# Editing a minibinder against a PAS domain-containing protein

The target is a PAS domain-containing protein from Pseudomonadota.

Target sequence: FNANPAPAVICRLSDLRYIKVNQGFLEMTGYNRDQVIGKSVYELDVLEQAERKDLAIQRLGEGATIPQMQAELRLPEGGSKLVIVAGQPLDMNEEDCMLFSFTDLEPRRQAEIALRQSEERFAKSFRLTPVPTLVCSSDNRQVV

Starting binder: SPSSSVEDEILLVLRHLIRSVSLARYFYFNDDDDDGGRDTPEARRGFERALPRMVADAAERIAAILRRRQ

This is the structural model for those sequences.
Amino acid sequence: FNANPAPAVICRLSDLRYIKVNQGFLEMTGYNRDQVIGKSVYELDVLEQAERKDLAIQRLGEGATIPQMQAELRLPEGGSKLVIVAGQPLDMNEEDCMLFSFTDLEPRRQAEIALRQSEERFAKSFRLTPVPTLVCSSDNRQVV
Amino acid sequence: SPSSSVEDEILLVLRHLIRSVSLARYFYFNDDDDDGGRDTPEARRGFERALPRMVADAAERIAAILRRRQ
């Protein structure tokens, strides 16, 4: 079981302002709590560059489940982080809200890069195994 | 293989369902804010409404995956 909660924020649907954020989101992004709470989806857009943004905006306006999709989450110092974002409607304090949750794709990407580099080193080791190369090809090249 | 792809899609849906349930429990009962860190009638009602909806949404997504493979 993961010891750290998944990064998440909750916005109120009536004004689209964030009312809750967990430590996982703050650690993933580098935002401080006061940089998140009270801001609207328009000021801190967690659906920015979402691969199906039209659908996400429609579901947000309906207060309906937003399916998982890739997005680029803007960071406070600039730049962005590749994530999977999803939305789940909730009723909080008798108000309709949207819970946004995130999966940080950067660690998976770095692990894939490291694995690919390891596989390339392994493959190069196999290619250094001696293989006779003096045989003429079918196109009549002479052995040197 | 097709069965491997379908299984991967279903597992993704289930993983995100489990995550959504865990987050809902966190925000209803164990939030860092002092009000959200208590088992109150309001928190219980909120979770009792959210959980079946999350399960139903996941079931519908799985059904859609299975329909595409027919």
């Amino acid at each position: 079981f993961n010891a750290n909660p998944a990064p998440a924020v909750i916005c109120r649907l009536s004004d689209l302002r964030y009312i809750k954020v967990n430590q996982g989101f703050l650690e993933m992004t580098g935002y401080n709590r006061d940089q998140v709470i009270g801001k609207s989806v328009y000021e801190l857009d967690v659906l920015e560059q979402a691969e199906r943004k039209d659908l996400a905006i429609q579901r947000l306006g309906e207060g309906a489940t937003i399916p998982q999709m890739q997005a680029e989450l803007r960071l406070p110092e600039g730049g962005s982080k590749l994530v999977i974002v999803a939305g789940q409607p909730l009723d909080m304090n008798e108000e309709d809200c949207m819970l946004f949750s995130f999966t940080d794709l950067e660690p998976r990407r770095q692990a894939e890069i490291a694995l690919r580099q390891s596989e390339e080193r392994f493959a190069k080791s196999f290619r250094l195994t001696p293989v006779p190369t003096l045989v003429c090809s079918s196109d009549n090249r002479q052995v040197v | 293989s097709p069965s491997s792809s379908v299984e991967d899609e279903i597992l993704l849906v289930l993983r995100h369902l489990i995550r959504s349930v865990s987050l809902a429990r966190y925000f209803y009962f164990n939030d860092d804010d002092d009000d959200g860190g208590r088992d109150t009638p309001e928190a219980r009602r909120g979770f009792e409404r959210a959980l079946p909806r999350m399960v139903a949404d996941a079931a519908e997504r799985i059904a859609a995956i299975l329909r595409r493979r027919q």

All structures and binding outcomes here were predicted by computation, not measured.

## Mutant 1: R19F, F27H, D57Y

Binder Arg19 touched target Ala6 and hydrogen-bonded to Thr103, while binder Asp57 hydrogen-bonded to target Thr65. Phe27, on the binder's first helix, nestled among target Ala8, Ile10, Lys20, Val21, Asn22 and Leu99. Introducing these edits sharply lowered predicted affinity. No reliable pose emerged, so lost hydrogen bonds and poorer nonpolar packing were only possible causes.

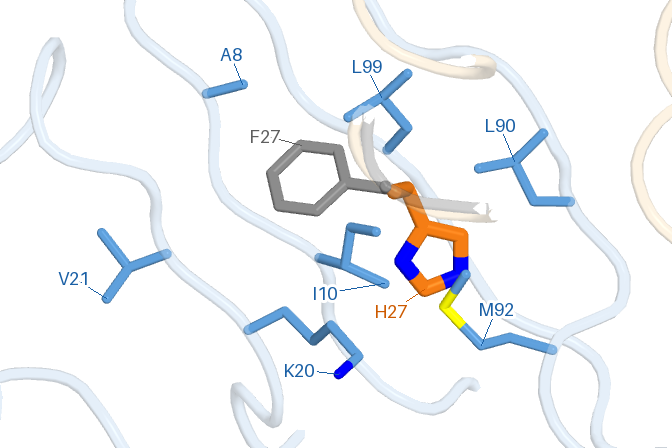
F27H overlaid on the earlier pose near target Ala8, Ile10 and Leu99, with the old side chain gray, the new orange and target residues blue. Each close-up shows one of several predicted models, with close polar atoms joined by dashes; the text counts only contacts that most of the models share.

## Mutant 2: R49K, R53Y

On the binder's second helix, Arg49 formed a salt bridge with target Asp91, and Arg53 rested against target Pro89. After these edits, the binder was predicted to hold on more loosely than the current lead. Lysine kept the charge, but the pose was too uncertain to show whether the bridge survived.

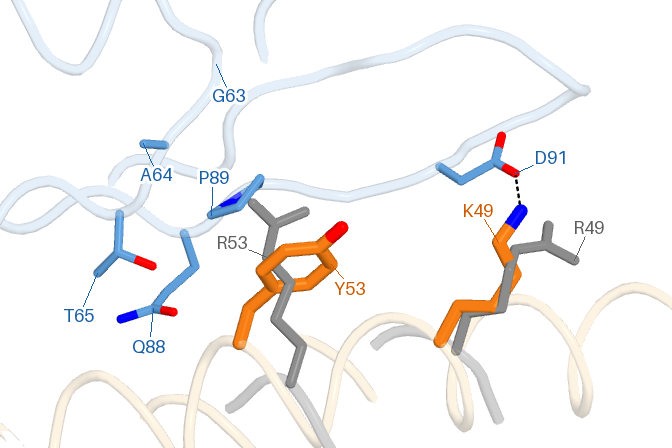
R49K and R53Y near target Gln88, Pro89 and Asp91.

## Mutant 3: F27W, A50L

Binder Phe27 occupied the patch around target Ile10, while binder Ala50 grazed target Leu90. Put simply, the pair made the modelled binder stick far less tightly. Both side chains grew, suggesting crowding, though there was no dependable pose to check.

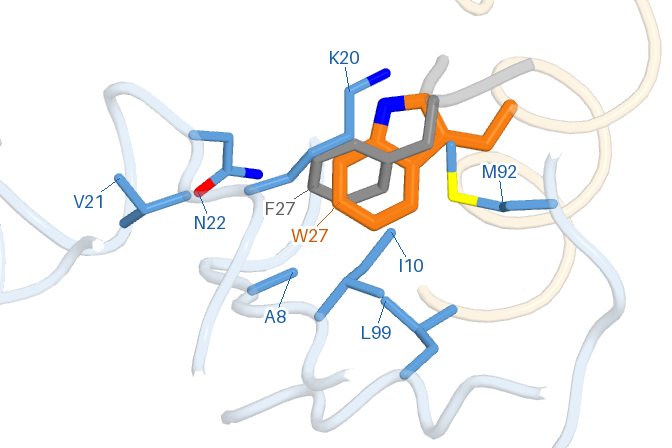
F27W beside target Ala8, Ile10 and Leu99.

## Mutant 4: V21I

The binder's Val21, on the first helix, had no lasting target contact. Introducing V21I left predicted affinity about the same, and the edit was not kept. Isoleucine made no lasting contact either, which probably explained the tie, although binder Phe27 lost touch with target Val21 and binder Asp33 lost its bridge to target Lys20.

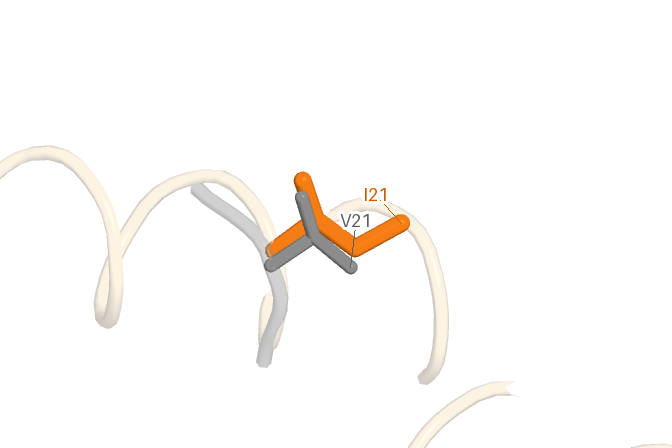
V21I, with no target residue close enough to draw.

## Mutant 5: F27K

This edit replaced only the binder ring lying against target Ala8, Ile10 and Leu99. Afterward, the predicted hold was far looser than the current lead's. No trustworthy pose remained, plausibly because a charged, flexible chain suited that largely nonpolar patch poorly.

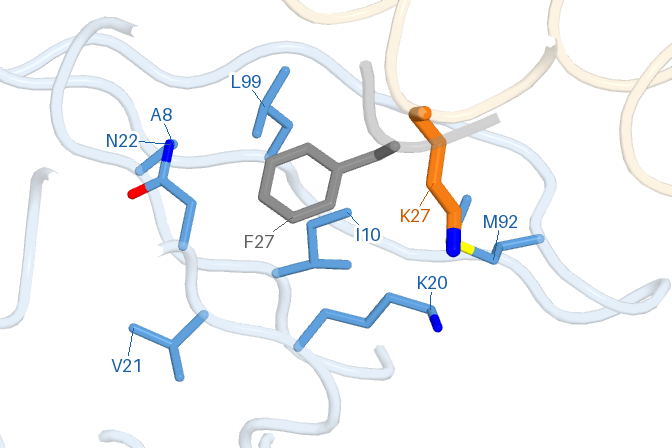
F27K overlaid on the earlier pose near target Ile10, Lys20 and Leu99.

## Mutant 6: L23R, A24L, R53Y

Binder Leu23 lay against target Ala6 and Ala8, binder Ala24 brushed target Leu90, and binder Arg53 met target Pro89. Together, the edits made the modelled binder stick much less tightly. It could not be placed reliably. A charge facing two alanines was one suspect, added bulk another.

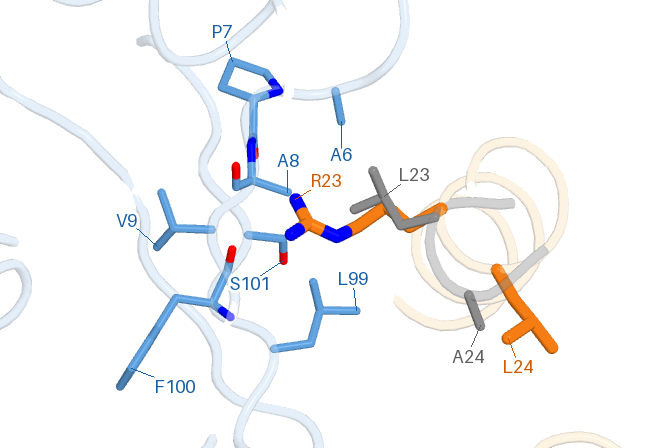
L23R and A24L overlaid on the earlier pose near target Ala6, Ala8 and Leu99.

## Mutant 7: H16Q

His16, on the binder's first helix, touched and hydrogen-bonded to target Gln68. Introducing H16Q greatly raised predicted affinity, making this mutant the current lead.

Gln16 hydrogen-bonded to the target backbone at Ile66 and Gly87 while lying against Gln68 and Ala86. Its flexible amide, both donor and acceptor, probably reached groups that the rigid ring could not. Binder Leu12 also gained a backbone hydrogen bond to target Gln68, and binder Ser20 and Arg61 met target Gln88 and Thr65, respectively.

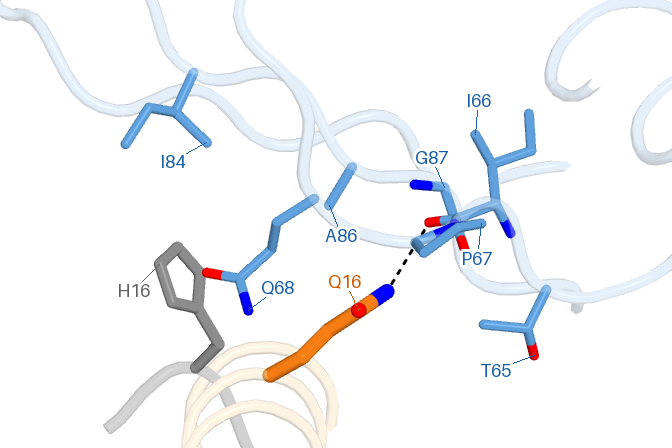
H16Q among target Ile66, Gln68, Ala86 and Gly87.

## Mutant 8: S20L, R49F, R53V

Binder Ser20 sat against target Gln88, and binder Arg49 bridged to target Asp91, which binder Arg53 only skimmed. After these edits, the expected grip was far looser than the current lead's. No clear pose resulted. Phenylalanine could not keep the salt bridge, and leucine may have crowded target Gln88.

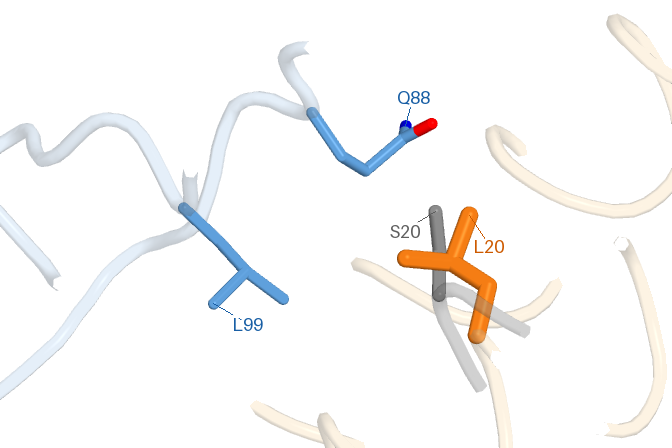
S20L near target Gln88 and Leu99.

## Mutant 9: Q16V, Y26I, F27M

Binder Gln16 bonded to the target backbone, binder Tyr26 touched target Pro5 and Asn22, and binder Phe27 filled its patch. In short, this trio made the modelled binder stick far less tightly.

The pose shifted. Val16 touched target Gln68, Ile84 and Thr103 without the backbone bonds, Ile26 had no stable partner, and Met27 kept only target Ile10. Losing polar anchoring and aromatic coverage together likely explained the drop.

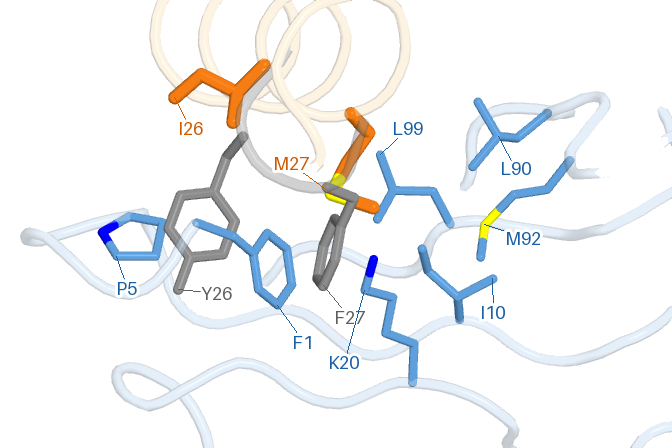
F27M and Y26I near target Pro5, Ile10 and Leu99.

## Mutant 10: Y28F, R53Q

Binder Tyr28 touched target Met92 and hydrogen-bonded to the backbone of target Asp91, a residue that binder Arg53 grazed. Introducing both edits raised predicted affinity, and this mutant became the current lead.

Phe28 kept the Met92 contact, Gln53 brushed target Pro89 through Asp91, and binder Asp57 switched its hydrogen bond from target Thr65 to Gln88. The tyrosine hydroxyl thus seemed dispensable, though neither edit could be credited alone.

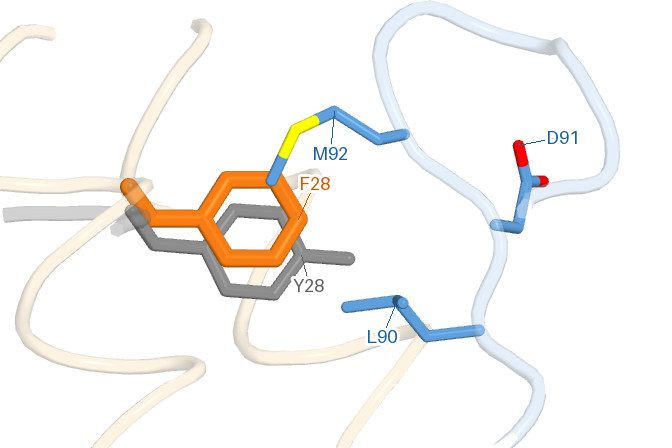
Y28F beside target Leu90, Asp91 and Met92.

## Mutant 11: D35L

Asp35, in the binder's loop, had no regular partner on the target. After D35L, the binder was predicted to hold on about as tightly as the current lead, which stayed in place. Leucine found no partner either, so this side chain probably mattered little.

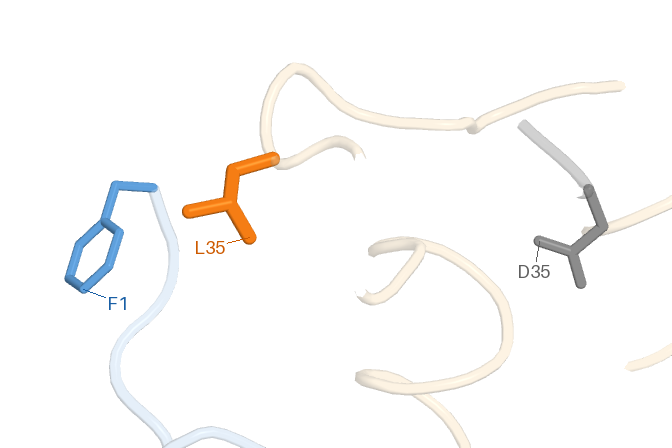
D35L near target Phe1, with the old binder overlaid on the new pose.

## Mutant 12: D33T, A50Y

Binder loop residue Asp33 formed salt bridges with target Lys20 and Arg33, while binder Ala50 skimmed target Leu90 and Asp91. Put simply, the edits made the modelled binder stick far less tightly. Thr33 only grazed target Lys20, and Tyr50 leaned on target Leu90. That packing apparently could not offset losing the bridges and binder Asp57's bond to target Gln88.

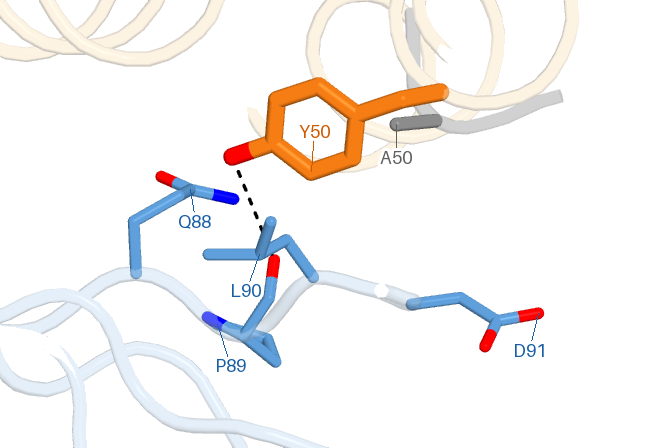
A50Y near target Pro89, Leu90 and Asp91.

## Mutant 13: D33V, A50Y

Here valine replaced the binder's salt-bridging Asp33, with tyrosine again replacing Ala50 beside target Leu90. Introducing this pair sharply lowered predicted affinity. Val33 just reached target Arg33, and Tyr50 met target Pro89 and Leu90. Since both mutants removed the charge and added the ring, either change could have been responsible.

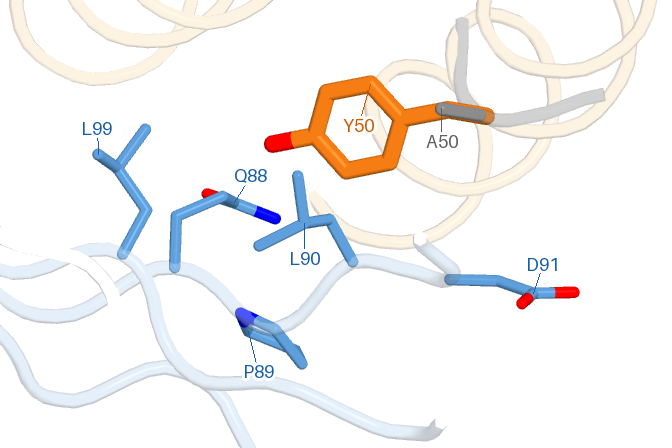
A50Y near target Pro89, Leu90 and Leu99.

## Mutant 14: F27Y, D31E, R49K

Binder Phe27 sat in its patch, while binder Asp31 and Arg49 bridged to target Lys20 and Asp91, respectively. After these edits, the predicted hold was far looser than the current lead's.

Tyr27 hydrogen-bonded to the target backbone at Ala8 and Asn22, and Lys49 kept its bridge. However, Glu31 disengaged, binder Asp33 lost its bridge to target Lys20, and binder Gln16 lost its bond to target Gly87. Accommodating the hydroxyl or the longer acid may have disturbed the wider interface.

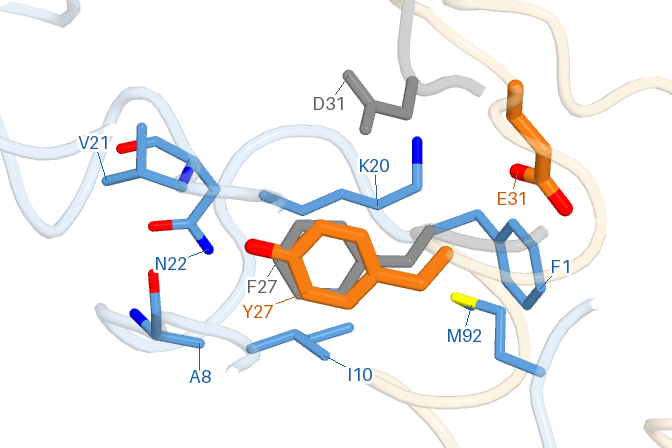
F27Y and D31E near target Ala8, Lys20 and Asn22.

## Mutant 15: R19H, F27L, F28Y

Binder Arg19 contacted target Ala6, Ser101 and Thr103, while binder Phe27 and Phe28 covered the target's Ile10 patch and Met92. Together, the edits made the modelled binder stick much less tightly.

In a shifted pose, His19 kept only target Ala6, Leu27 touched target Phe1, Ile10 and Leu99, and Tyr28 grazed target Leu90. Binder Gln16 lost both backbone bonds, suggesting that the disruption spread along the helix.

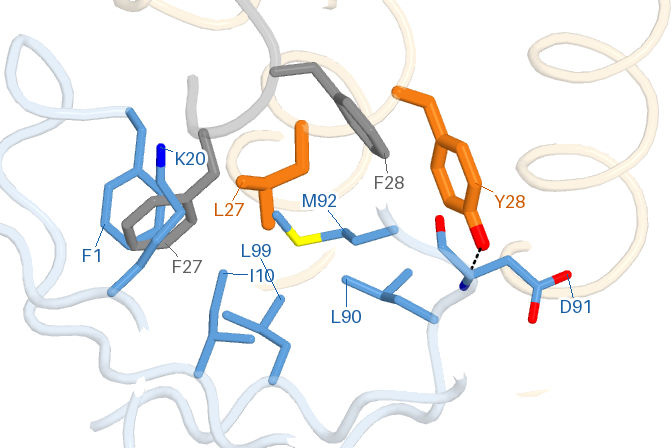
F27L and F28Y near target Ile10, Leu90 and Met92.

## Mutant 16: R19G, F27K, F28V

These edits removed binder Arg19, which bonded to target Thr103, and the rings facing target Ile10 and Met92. Introducing them greatly lowered predicted affinity. No credible pose emerged. F27K had been very costly alone, so this said little about the other two edits.

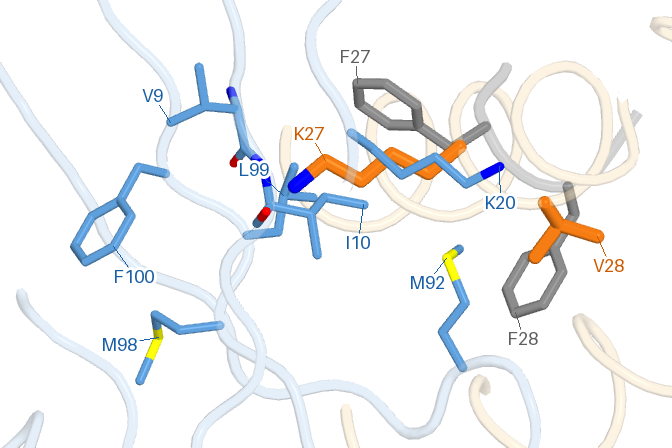
F27K and F28V overlaid on the earlier pose near target Ile10, Met92 and Leu99.

## Mutant 17: D35P, Q53R, M54I

Binder Asp35 lacked a stable contact, binder Gln53 brushed target Pro89 through Asp91, and binder Met54 touched target Gln88. After these edits, the binder was predicted to hold on more tightly than the current lead, and replaced it.

Arg53 lay against target Pro89 and hydrogen-bonded to the target backbone at Gly63, while Ile54 kept the Gln88 contact. Pro35 had no stable partner but may have stiffened the loop, where binder Asp32 gained a bridge to target Arg33 as binder Asp33 lost its bridge to target Lys20. The edits' contributions could not be separated.

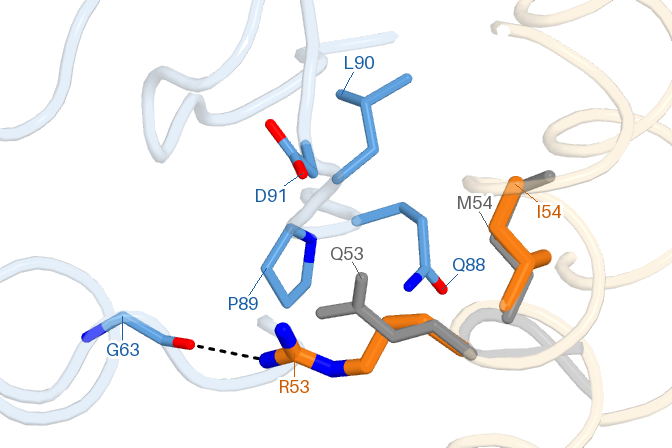
Q53R and M54I near target Gly63, Gln88 and Pro89.

## What the predictions favored

Mutant 17 was the best design overall: SPSSSVEDEILLVLRQLIRSVSLARYFFFNDDDDPGGRDTPEARRGFERALPRIVADAAERIAAILRRRQ

It carried H16Q, Y28F, D35P and M54I, with position 53 back to arginine, and its predicted binding was far stronger than the starting binder's.

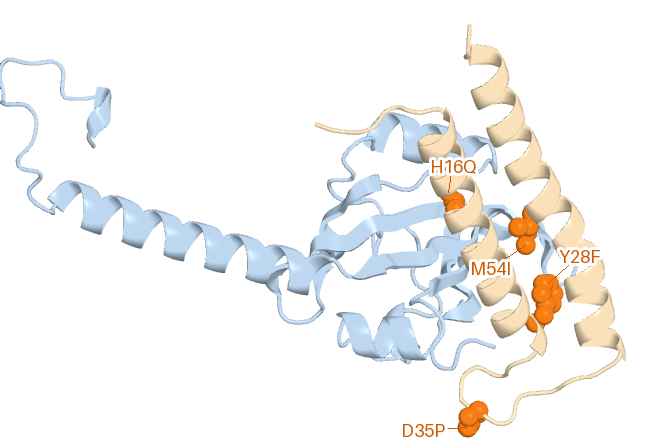
The final complex, with the target pale blue, the binder pale orange and side chains that differ from the start as orange spheres.

The clearest predicted preferences lay on the binder's first helix: glutamine at 16 to reach the target backbone, and phenylalanine at 27 against target Ala8, Ile10 and Leu99. Every mutant replacing Phe27 fared far worse, although only lysine was tested alone.

With weaker evidence from combined edits, the predictions favored binder Arg19 for hydrogen bonding, Leu23, Tyr26 and Phe28 for packing, and loop aspartates facing target Lys20 and Arg33. On the second helix, binder Arg53 reached target Gly63, while binder Ile54 and Asp57 met target Gln88. The predictions disfavored a positive charge at binder position 27, along with combinations that enlarged positions 20, 24 or 50 or removed the charge at 33.